Researcher: The target is a DUF4440 domain-containing protein from Bacillota: MKDAIQTSKTIWNAMHEENKEALETYIMPNAWFVHMGITADRDEEIAIIMKRGIVYDTINIEKQEVNTVGPVTFVYSKMKLTAIVNGQSVTNPFVVTEAYIEEEGKLRLASMSYTRINY

The starting antibody Fv is: VH: QVQLLESGGKLVKPGGSLRLSCAASGFTVYEYNMIWIRQAPGKGLEWISYIRRKSLFTIYADSLMGRFTISRDNAKNSLYLQMNSLRTEDTAVYYCARRLHILFGVLLDDNDEDHWGQGTLVTVSS VL: DIVMTQSPLSLPVTPGEPASISCRSSQSLLDMFLGQVLEWYLQKPGQSPQLLIYLASKRASGVPDRFSGSGSGTDFTLKISRVEAEDAGVYYCMQYLDGLQTFGGGTKVEIK

A model of the two together, with the target as the first chain:
Amino acid sequence: MKDAIQTSKTIWNAMHEENKEALETYIMPNAWFVHMGITADRDEEIAIIMKRGIVYDTINIEKQEVNTVGPVTFVYSKMKLTAIVNGQSVTNPFVVTEAYIEEEGKLRLASMSYTRINY
Amino acid sequence: QVQLLESGGKLVKPGGSLRLSCAASGFTVYEYNMIWIRQAPGKGLEWISYIRRKSLFTIYADSLMGRFTISRDNAKNSLYLQMNSLRTEDTAVYYCARRLHILFGVLLDDNDEDHWGQGTLVTVSS
Amino acid sequence: DIVMTQSPLSLPVTPGEPASISCRSSQSLLDMFLGQVLEWYLQKPGQSPQLLIYLASKRASGVPDRFSGSGSGTDFTLKISRVEAEDAGVYYCMQYLDGLQTFGGGTKVEIK
């Protein structure tokens, strides 16, 4: 739990601020992102953000839970996310699964998957 | 300059096997989604298979019934199509192509041109 | 599988006149994340296919502005405002929803 929540928040802030350097720093080169069935690798995800294919307008993180399984630290981020996708503003409740691995003494994101909550 | 060159098309008897090659230059095959498409004489285009960039993920047209396999050799910067149990209806010009790189409604690359090879003819006949 | 139906199958056109080609899909091609996953291709006589339109309405680099794509959901149209001799060939629509790709049957444009 120690650095994982802070790393998670740093990444979410970088997505909102469109901070390419921070995203490249905290995300593994071979990480994958799954957006409700659409898979992007790290370089694709960063390019989508920089080209505003997804604009992270409002990231309301409601709860974060940490679970460590072997070498992997998971952060489960429950949130209400307002994003602009294909020019349309959409708001969805998600639990986002974030997998972190330690590299050279620092946590870096290895995988991120968006699971929409059906209430 | 981006180029794709197919090779290996020839006359094969029904039930035979054949491997097609697609040599790429001017770009790295591993970095792009790649596909095979065929065109029977006087007919339309038919998609065959897909391999995702930076991945072993592949998709095939259902009509092939598991007879074809797409693969990639990064060291040779080449794409392959292994064709087994060939039938007369597999007679076609076979194209390899590089897919346009689009996600989330945006073009992710500087290059918004698709690229196709010139094709290689496979004839399946007794 | 998503079925793509093109009409007409053959389209004779006088140079300088407009042309319109229809493509209909068996289900909606609008994806909330990907957009309209519909492309148009031209195959000129003796050549490999080339991309004209992507995301239903965006012209690929180097495509003249006399070509335009429109439509959404299940109904799509390619228009050529003034046909030129070099526009002869077979036009295909193609969908790639869910990673599976399907071409329409083609529309042969002939210069008369």
């Amino acid at each position: 739990m120690k650095d994982a929540i802070q790393t998670s928040k740093t990444i979410w802030n970088a997505m909102h601020e469109e901070n390419k350097e921070a995203l490249e720093t905290y995300i593994m080169p071979n990480a994958w992102f799954v957006h409700m069935g659409i898979t992007a690798d790290r370089d694709e995800e960063i390019a989508i953000i920089m080209k505003r294919g997804i604009v992270y307008d409002t990231i309301n993180i409601e709860k974060q839970e940490v679970n460590t399984v072997g070498p992997v630290t998971f952060v489960y981020s429950k949130m209400k996310l307002t994003a602009i996708v294909n020019g349309q503003s959409v708001t969805n409740p998600f639990v986002v699964t974030e997998a972190y691995i330690e590299e050279e003494g620092k946590l870096r994101l290895a995988s991120m998957s968006y699971t929409r909550i059906n209430y | 300059q981006v180029q794709l060159l197919e090779s290996g098309g020839k006359l094969v008897k029904p039930g035979g096997s054949l491997r097609l090659s697609c040599a790429a230059s001017g770009f790295t095959v591993y970095e792009y989604n790649m596909i095979w498409i065929r065109q029977a004489p006087g007919k339309g285009l038919e998609w065959i298979s897909y391999i995702r960039r930076k991945s072993l993920f592949t998709i095939y047209a259902d009509s092939l019934m598991g007879r074809f396999t797409i693969s990639r050799d990064n060291a040779k910067n080449s794409l392959y199509l292994q064709m087994n149990s060939l039938r007369t209806e597999d007679t076609a010009v076979y194209y390899c192509a590089r897919r346009l790189h689009i996600l989330f409604g945006v073009l992710l690359d500087d290059n918004d041109e698709d690229h196709w090879g010139q094709g290689t003819l496979v004839t399946v006949s007794s | 599988d998503i079925v793509m139906t093109q009409s007409p199958l053959s389209l004779p056109v006088t140079p300088g006149e407009p042309a319109s080609i229809s493509c209909r899909s068996s289900q909606s091609l609008l994806d909330m994340f990907l957009g309209q996953v519909l492309e148009w291709y031209l195959q000129k006589p003796g050549q490999s296919p080339q991309l004209l339109i992507y995301l239903a309405s965006k012209r690929a680099s180097g495509v003249p502005d006399r070509f335009s794509g429109s439509g959404s959901g299940t109904d799509f149209t390619l228009k050529i405002s003034r046909v030129e001799a070099e526009d002869a060939g077979v036009y295909y629509c193609m969908q790639y929803l869910d990673g599976l790709q399907t071409f329409g049957g083609g529309t042969k444009v002939e210069i008369k």

Where do they meet?

Modeller: At a target surface combining acidic Asp41, Asp43 and Glu44 with hydrophobic Met36, Ile38, Ile48 and Ile54, plus Lys51 and Asn86. Numbering is sequential along each chain. All structures and binding changes here are computed, not measured.

Researcher: What about heavy-chain R53D + L107E + light-chain M32Y? Arg53 forms salt bridges with target Asp41 and Glu44, while Leu107 and Met32 make backbone hydrogen bonds to target Lys51 and Asn86, respectively.

Modeller: Predicted binding is sharply reduced. Both backbone bonds survive and Tyr32 reaches target Val90, but Asp53 puts negative charge beside Glu44. That reversal is the likeliest cause.

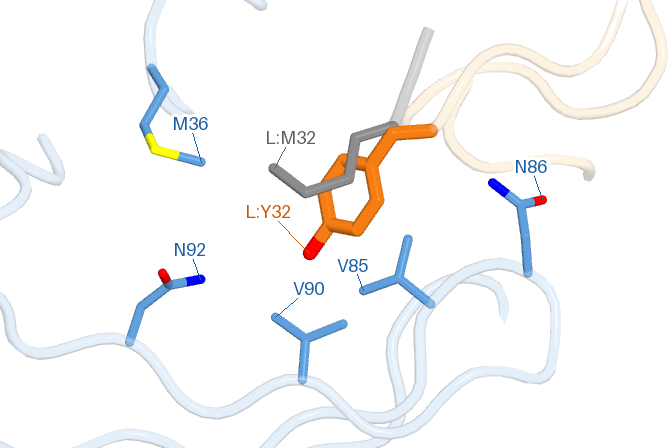
Light-chain M32Y near target Asn86 and Val90, with the old side chain gray, the new one orange and target residues blue. Each close-up shows one of several predicted models, with close polar atoms joined by dashes; some don't hold up in repeat predictions, and the text doesn't count them.

Researcher: And heavy-chain R53Y + H101Y? Both original residues contact target Glu44, His101 through a hydrogen bond.

Modeller: This is expected to be a much weaker binder. It has no reliable pose, so new contacts are unknown. Losing arginine's charge beside the acids may contribute.

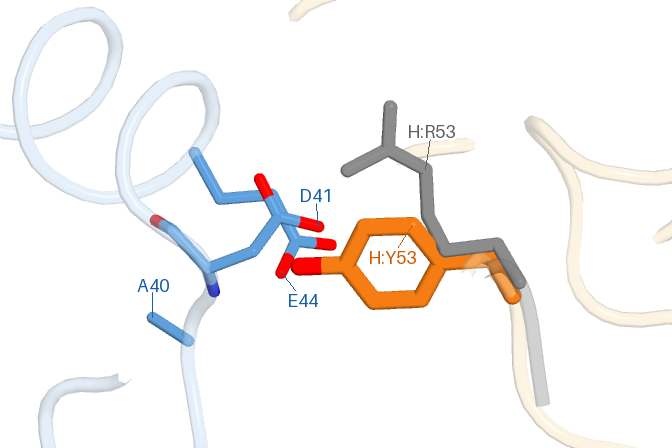
Heavy-chain R53Y, laid onto the earlier design's pose, with target Asp41 and Glu44.

Researcher: Heavy-chain R52F + F104W? Arg52 grazes target Trp32 and Thr39; Phe104, in CDR-H3, nestles among target His35, Ile38, Ile48, Gly53 and Ile54.

Modeller: The pair is predicted to impair binding severely, again without a trustworthy pose. Tryptophan may be too bulky there, but either mutation could be responsible.

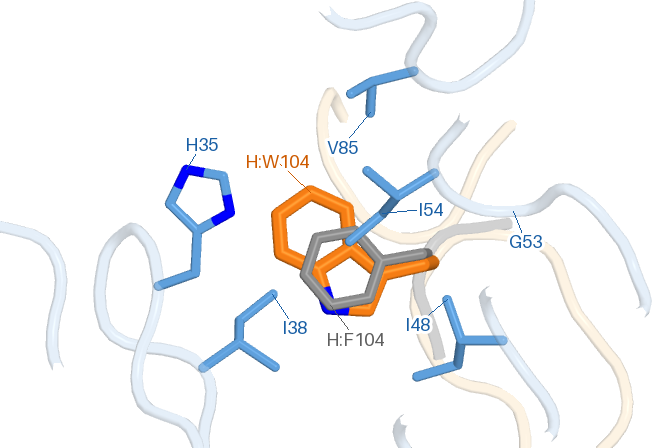
Heavy-chain F104W with target His35, Ile38, Ile48 and Ile54.

Researcher: What of heavy-chain K54R + L103E + light-chain M32I? Lys54 pairs with target Asp43, Leu103 rests against target Ala40, Glu44 and Ile48, and Met32 has its backbone bond.

Modeller: They are predicted to be very harmful. Ile32 keeps that bond and Arg54 pairs with Asp41 and Glu44, but heavy-chain Arg53 loses its Asp41 bridge and His101 its hydrogen bond. Glu103, against Ile38 and Ile48, plausibly suits those hydrophobic neighbours poorly.

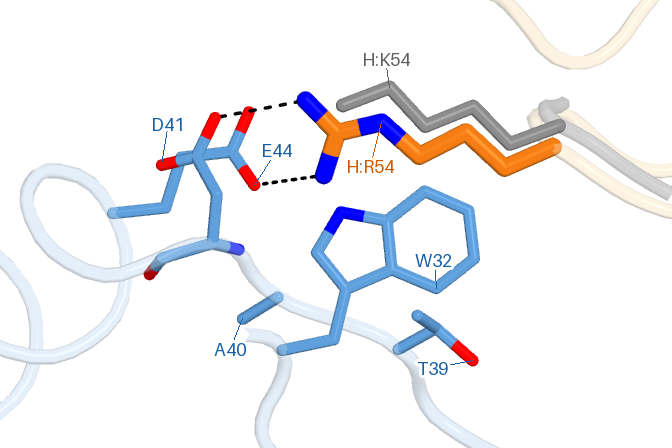
Heavy-chain K54R with target Trp32, Asp41 and Glu44, the old binder laid onto the new pose.

Researcher: And heavy-chain K54R alone, replacing the lysine that pairs with Asp43?

Modeller: It is predicted to improve binding and becomes the working design. Arg54 bridges both Asp41 and Asp43, probably because its broad guanidinium group can span them. That points to the previous mutant's other mutations, or the combination, as its problem.

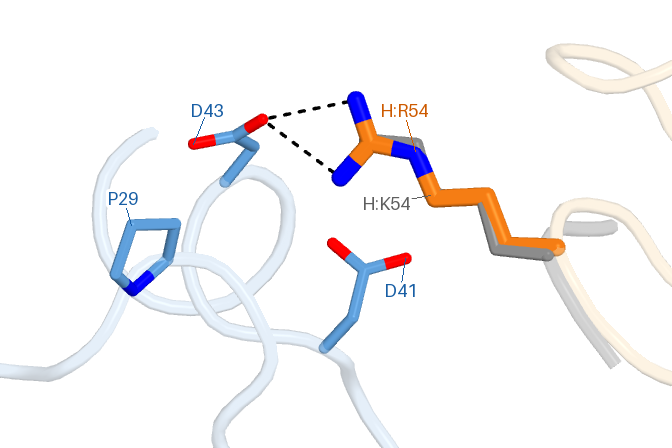
Heavy-chain K54R with target Asp41 and Asp43.

Researcher: Heavy-chain V106D + D109Q? Val106 lies against target Lys51 and Gly53, and Asp109 brushes Lys51.

Modeller: Predicted binding is greatly reduced. Asp106 and heavy-chain Asp110 both gain salt bridges to Lys51, but Gln109 makes no lasting contact and Phe104 loses Gly53. The added bridges may not repay the lost packing.

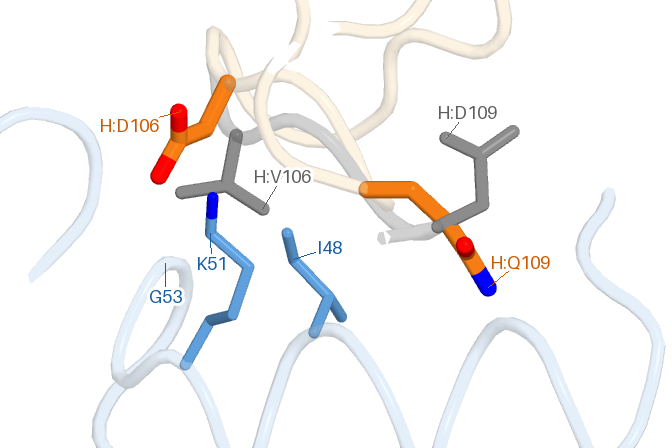
Heavy-chain V106D + D109Q with target Ile48, Lys51 and Gly53.

Researcher: How about heavy-chain L103I + light-chain L34F? Leu103 touches Ala40, Glu44 and Ile48; Leu34 touches target Ile38.

Modeller: The mutant is expected to be a weaker binder. Phe34 stays on Ile38, while Ile103 trades Ala40 and Glu44 for Ile38, and heavy-chain Val106 loses Gly53. CDR-H3 may fit less snugly.

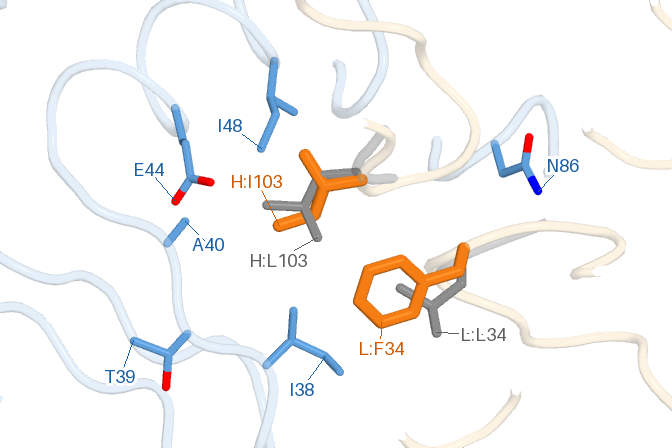
Heavy-chain L103I + light-chain L34F with target Ile38, Ala40, Glu44 and Ile48.

Researcher: Heavy-chain Y32H + light-chain D31H? Tyr32 has no stable target contact, and Asp31 only skims Asn86.

Modeller: Together they are predicted to be helpful, and both join the working design. His32 still makes no stable contact, but His31 settles against Ile38, although light-chain Phe33 loses target Val85. Covering Ile38 and shedding a negative charge may help, though neither mutation is isolated.

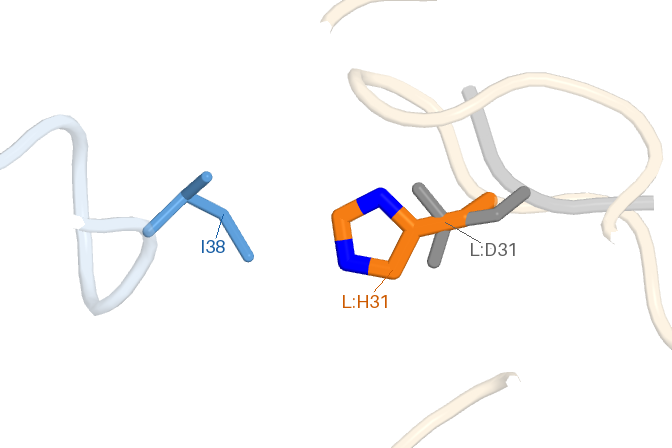
Light-chain D31H with target Ile38.

Researcher: What about heavy-chain L103I by itself, where leucine meets Ala40, Glu44 and Ile48?

Modeller: It is predicted to impair binding. Ile103 touches Ile38, Ala40 and Ile48 but again misses Glu44, and Phe104 loses Gly53. Branching nearer the backbone probably alters the fit, so shape seems to matter alongside hydrophobicity.

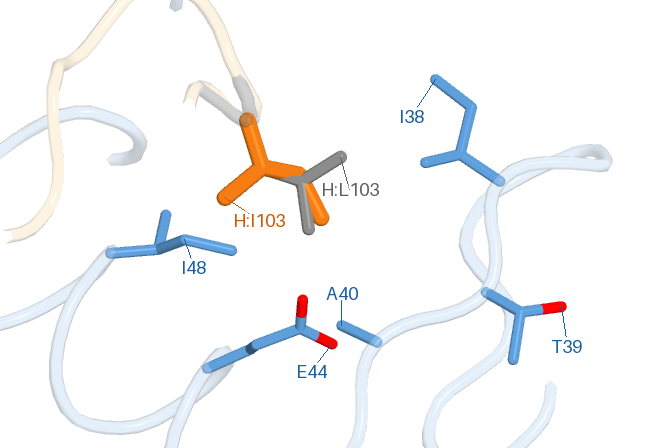
Heavy-chain L103I with target Ile38, Ala40, Glu44 and Ile48.

Researcher: Heavy-chain L56E + H101N + light-chain M32Q? Leu56 has no persistent target contact, His101 hydrogen-bonds to Glu44, and Met32 bonds through the backbone to Asn86.

Modeller: Predicted binding is improved, so the working design takes all three. Asn101 and Gln32 preserve those hydrogen bonds, and Glu56 finds no steady partner. The contacts don't explain the gain.

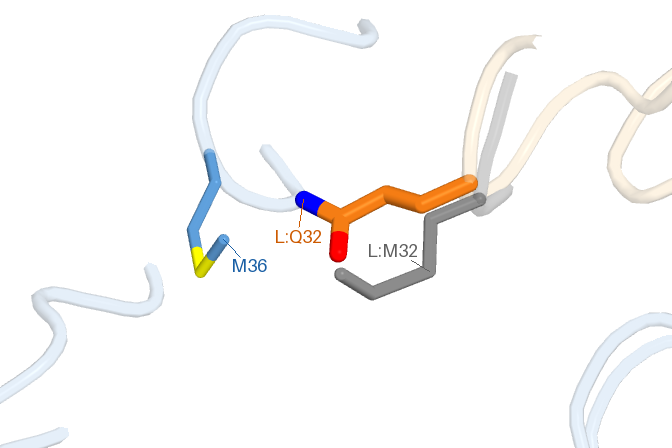
Light-chain M32Q with target Met36.

Researcher: And heavy-chain F104L + light-chain H31F + G35P? Phe104 occupies its hydrophobic patch, now including Val85; His31 touches Ile38, and Gly35 just reaches Asn86.

Modeller: This combination is predicted to be harmful. Phe31 adds Met36, and Pro35 and Leu104 engage Asn86, but light-chain Gln32 loses its bond there. Leu104 also gives up Gly53, Ile54 and Val85, so it may underfill the patch.

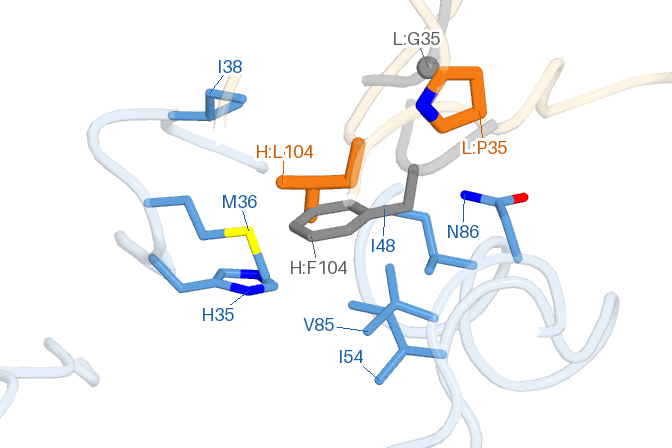
Heavy-chain F104L + light-chain G35P with target Ile38, Ile48, Ile54 and Asn86.

Researcher: Heavy-chain F104I alone, replacing that ring between His35, Ile38, Ile48, Gly53, Ile54 and Val85?

Modeller: It is expected to be a far weaker binder. Of those neighbours, Ile104 retains only Ile48 and Ile54. It gains a backbone bond to Asn86 while light-chain Gln32 loses one. The patch appears to need phenylalanine's broad, flat ring.

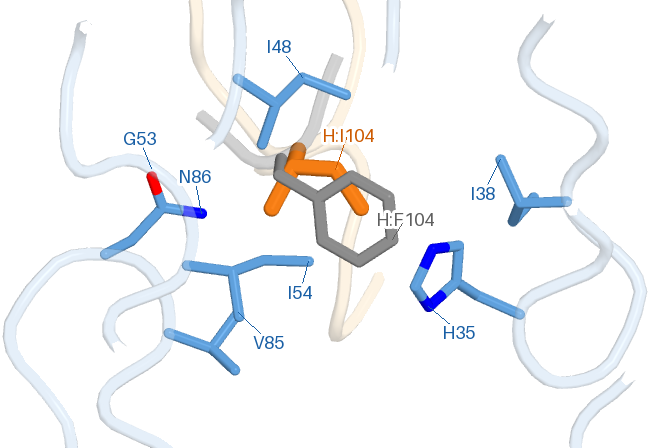
Heavy-chain F104I with target His35, Ile38, Ile48, Ile54 and Val85.

Researcher: Heavy-chain R53S + R54G + light-chain F33Y? The arginines together engage Asp41, Asp43 and Glu44; Phe33 covers Met36 and Ile38 and makes a backbone bond to Asn86.

Modeller: Predicted binding is heavily reduced. Tyr33 keeps that bond and swaps Ile38 for Val85, while Ser53 and Gly54 hold nothing steadily. Leaving the acidic cluster unpaired probably costs most.

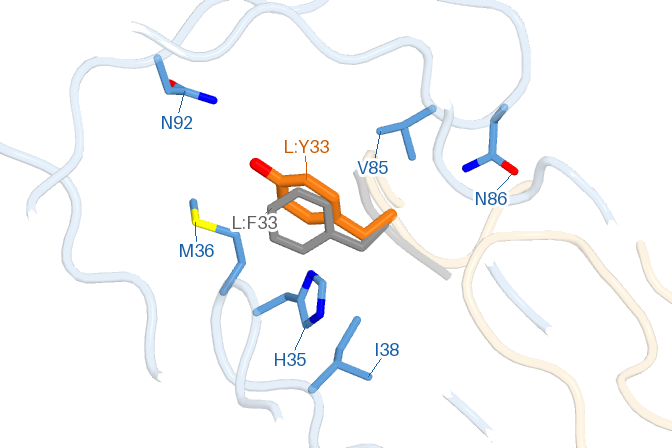
Light-chain F33Y with target Met36, Ile38, Val85 and Asn86.

Researcher: What about heavy-chain N101D, where asparagine hydrogen-bonds to Glu44?

Modeller: Predicted binding is essentially unchanged, and the working design keeps Asn101. Asp101 loses the hydrogen bond and sits against Glu44 despite their like charges. The contacts don't explain this tolerance.

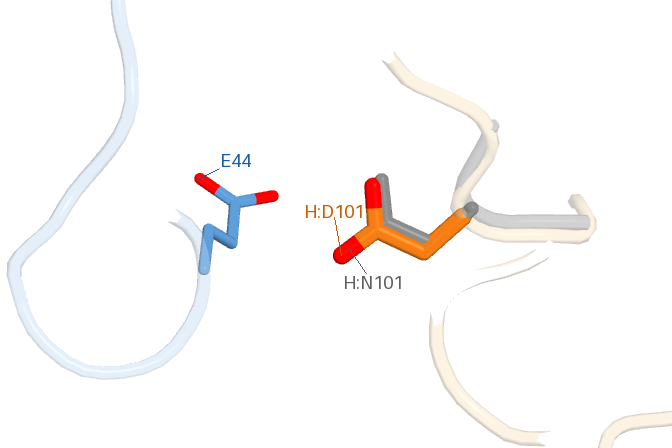
Heavy-chain N101D with target Glu44.

Researcher: Which design is best overall?

Modeller: The one with heavy-chain Y32H + K54R + L56E + H101N and light-chain D31H + M32Q. It is expected to be a much stronger binder than the start, with a confidently modelled interface: VH: QVQLLESGGKLVKPGGSLRLSCAASGFTVYEHNMIWIRQAPGKGLEWISYIRRRSEFTIYADSLMGRFTISRDNAKNSLYLQMNSLRTEDTAVYYCARRLNILFGVLLDDNDEDHWGQGTLVTVSS VL: DIVMTQSPLSLPVTPGEPASISCRSSQSLLHQFLGQVLEWYLQKPGQSPQLLIYLASKRASGVPDRFSGSGSGTDFTLKISRVEAEDAGVYYCMQYLDGLQTFGGGTKVEIK

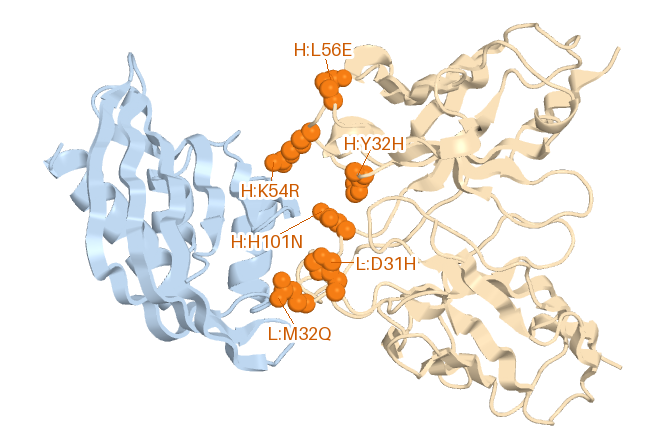
The final complex, target pale blue and binder pale orange, with side chains that differ from the start as orange spheres.

Researcher: So what does this target want?

Modeller: The predictions favor arginines at heavy-chain 53 and 54, facing target Asp41, Asp43 and Glu44. In CDR-H3 they favor Leu103 and Phe104 against the hydrophobic surface around target Ile48, supported by Val106 and Leu108, with Asp110 pairing with target Lys51. Light-chain His31, Phe33 and Leu34 cover target Ile38, while Gln32 and Phe33 make backbone bonds to target Asn86. Heavy-chain 101 tolerates small polar side chains.

They disfavor replacing heavy-chain Phe104 or Leu103 with isoleucine. Mutants that remove heavy-chain Arg53 or put acids at heavy-chain 103 or 106 also fare badly in prediction, though each carries other mutations too.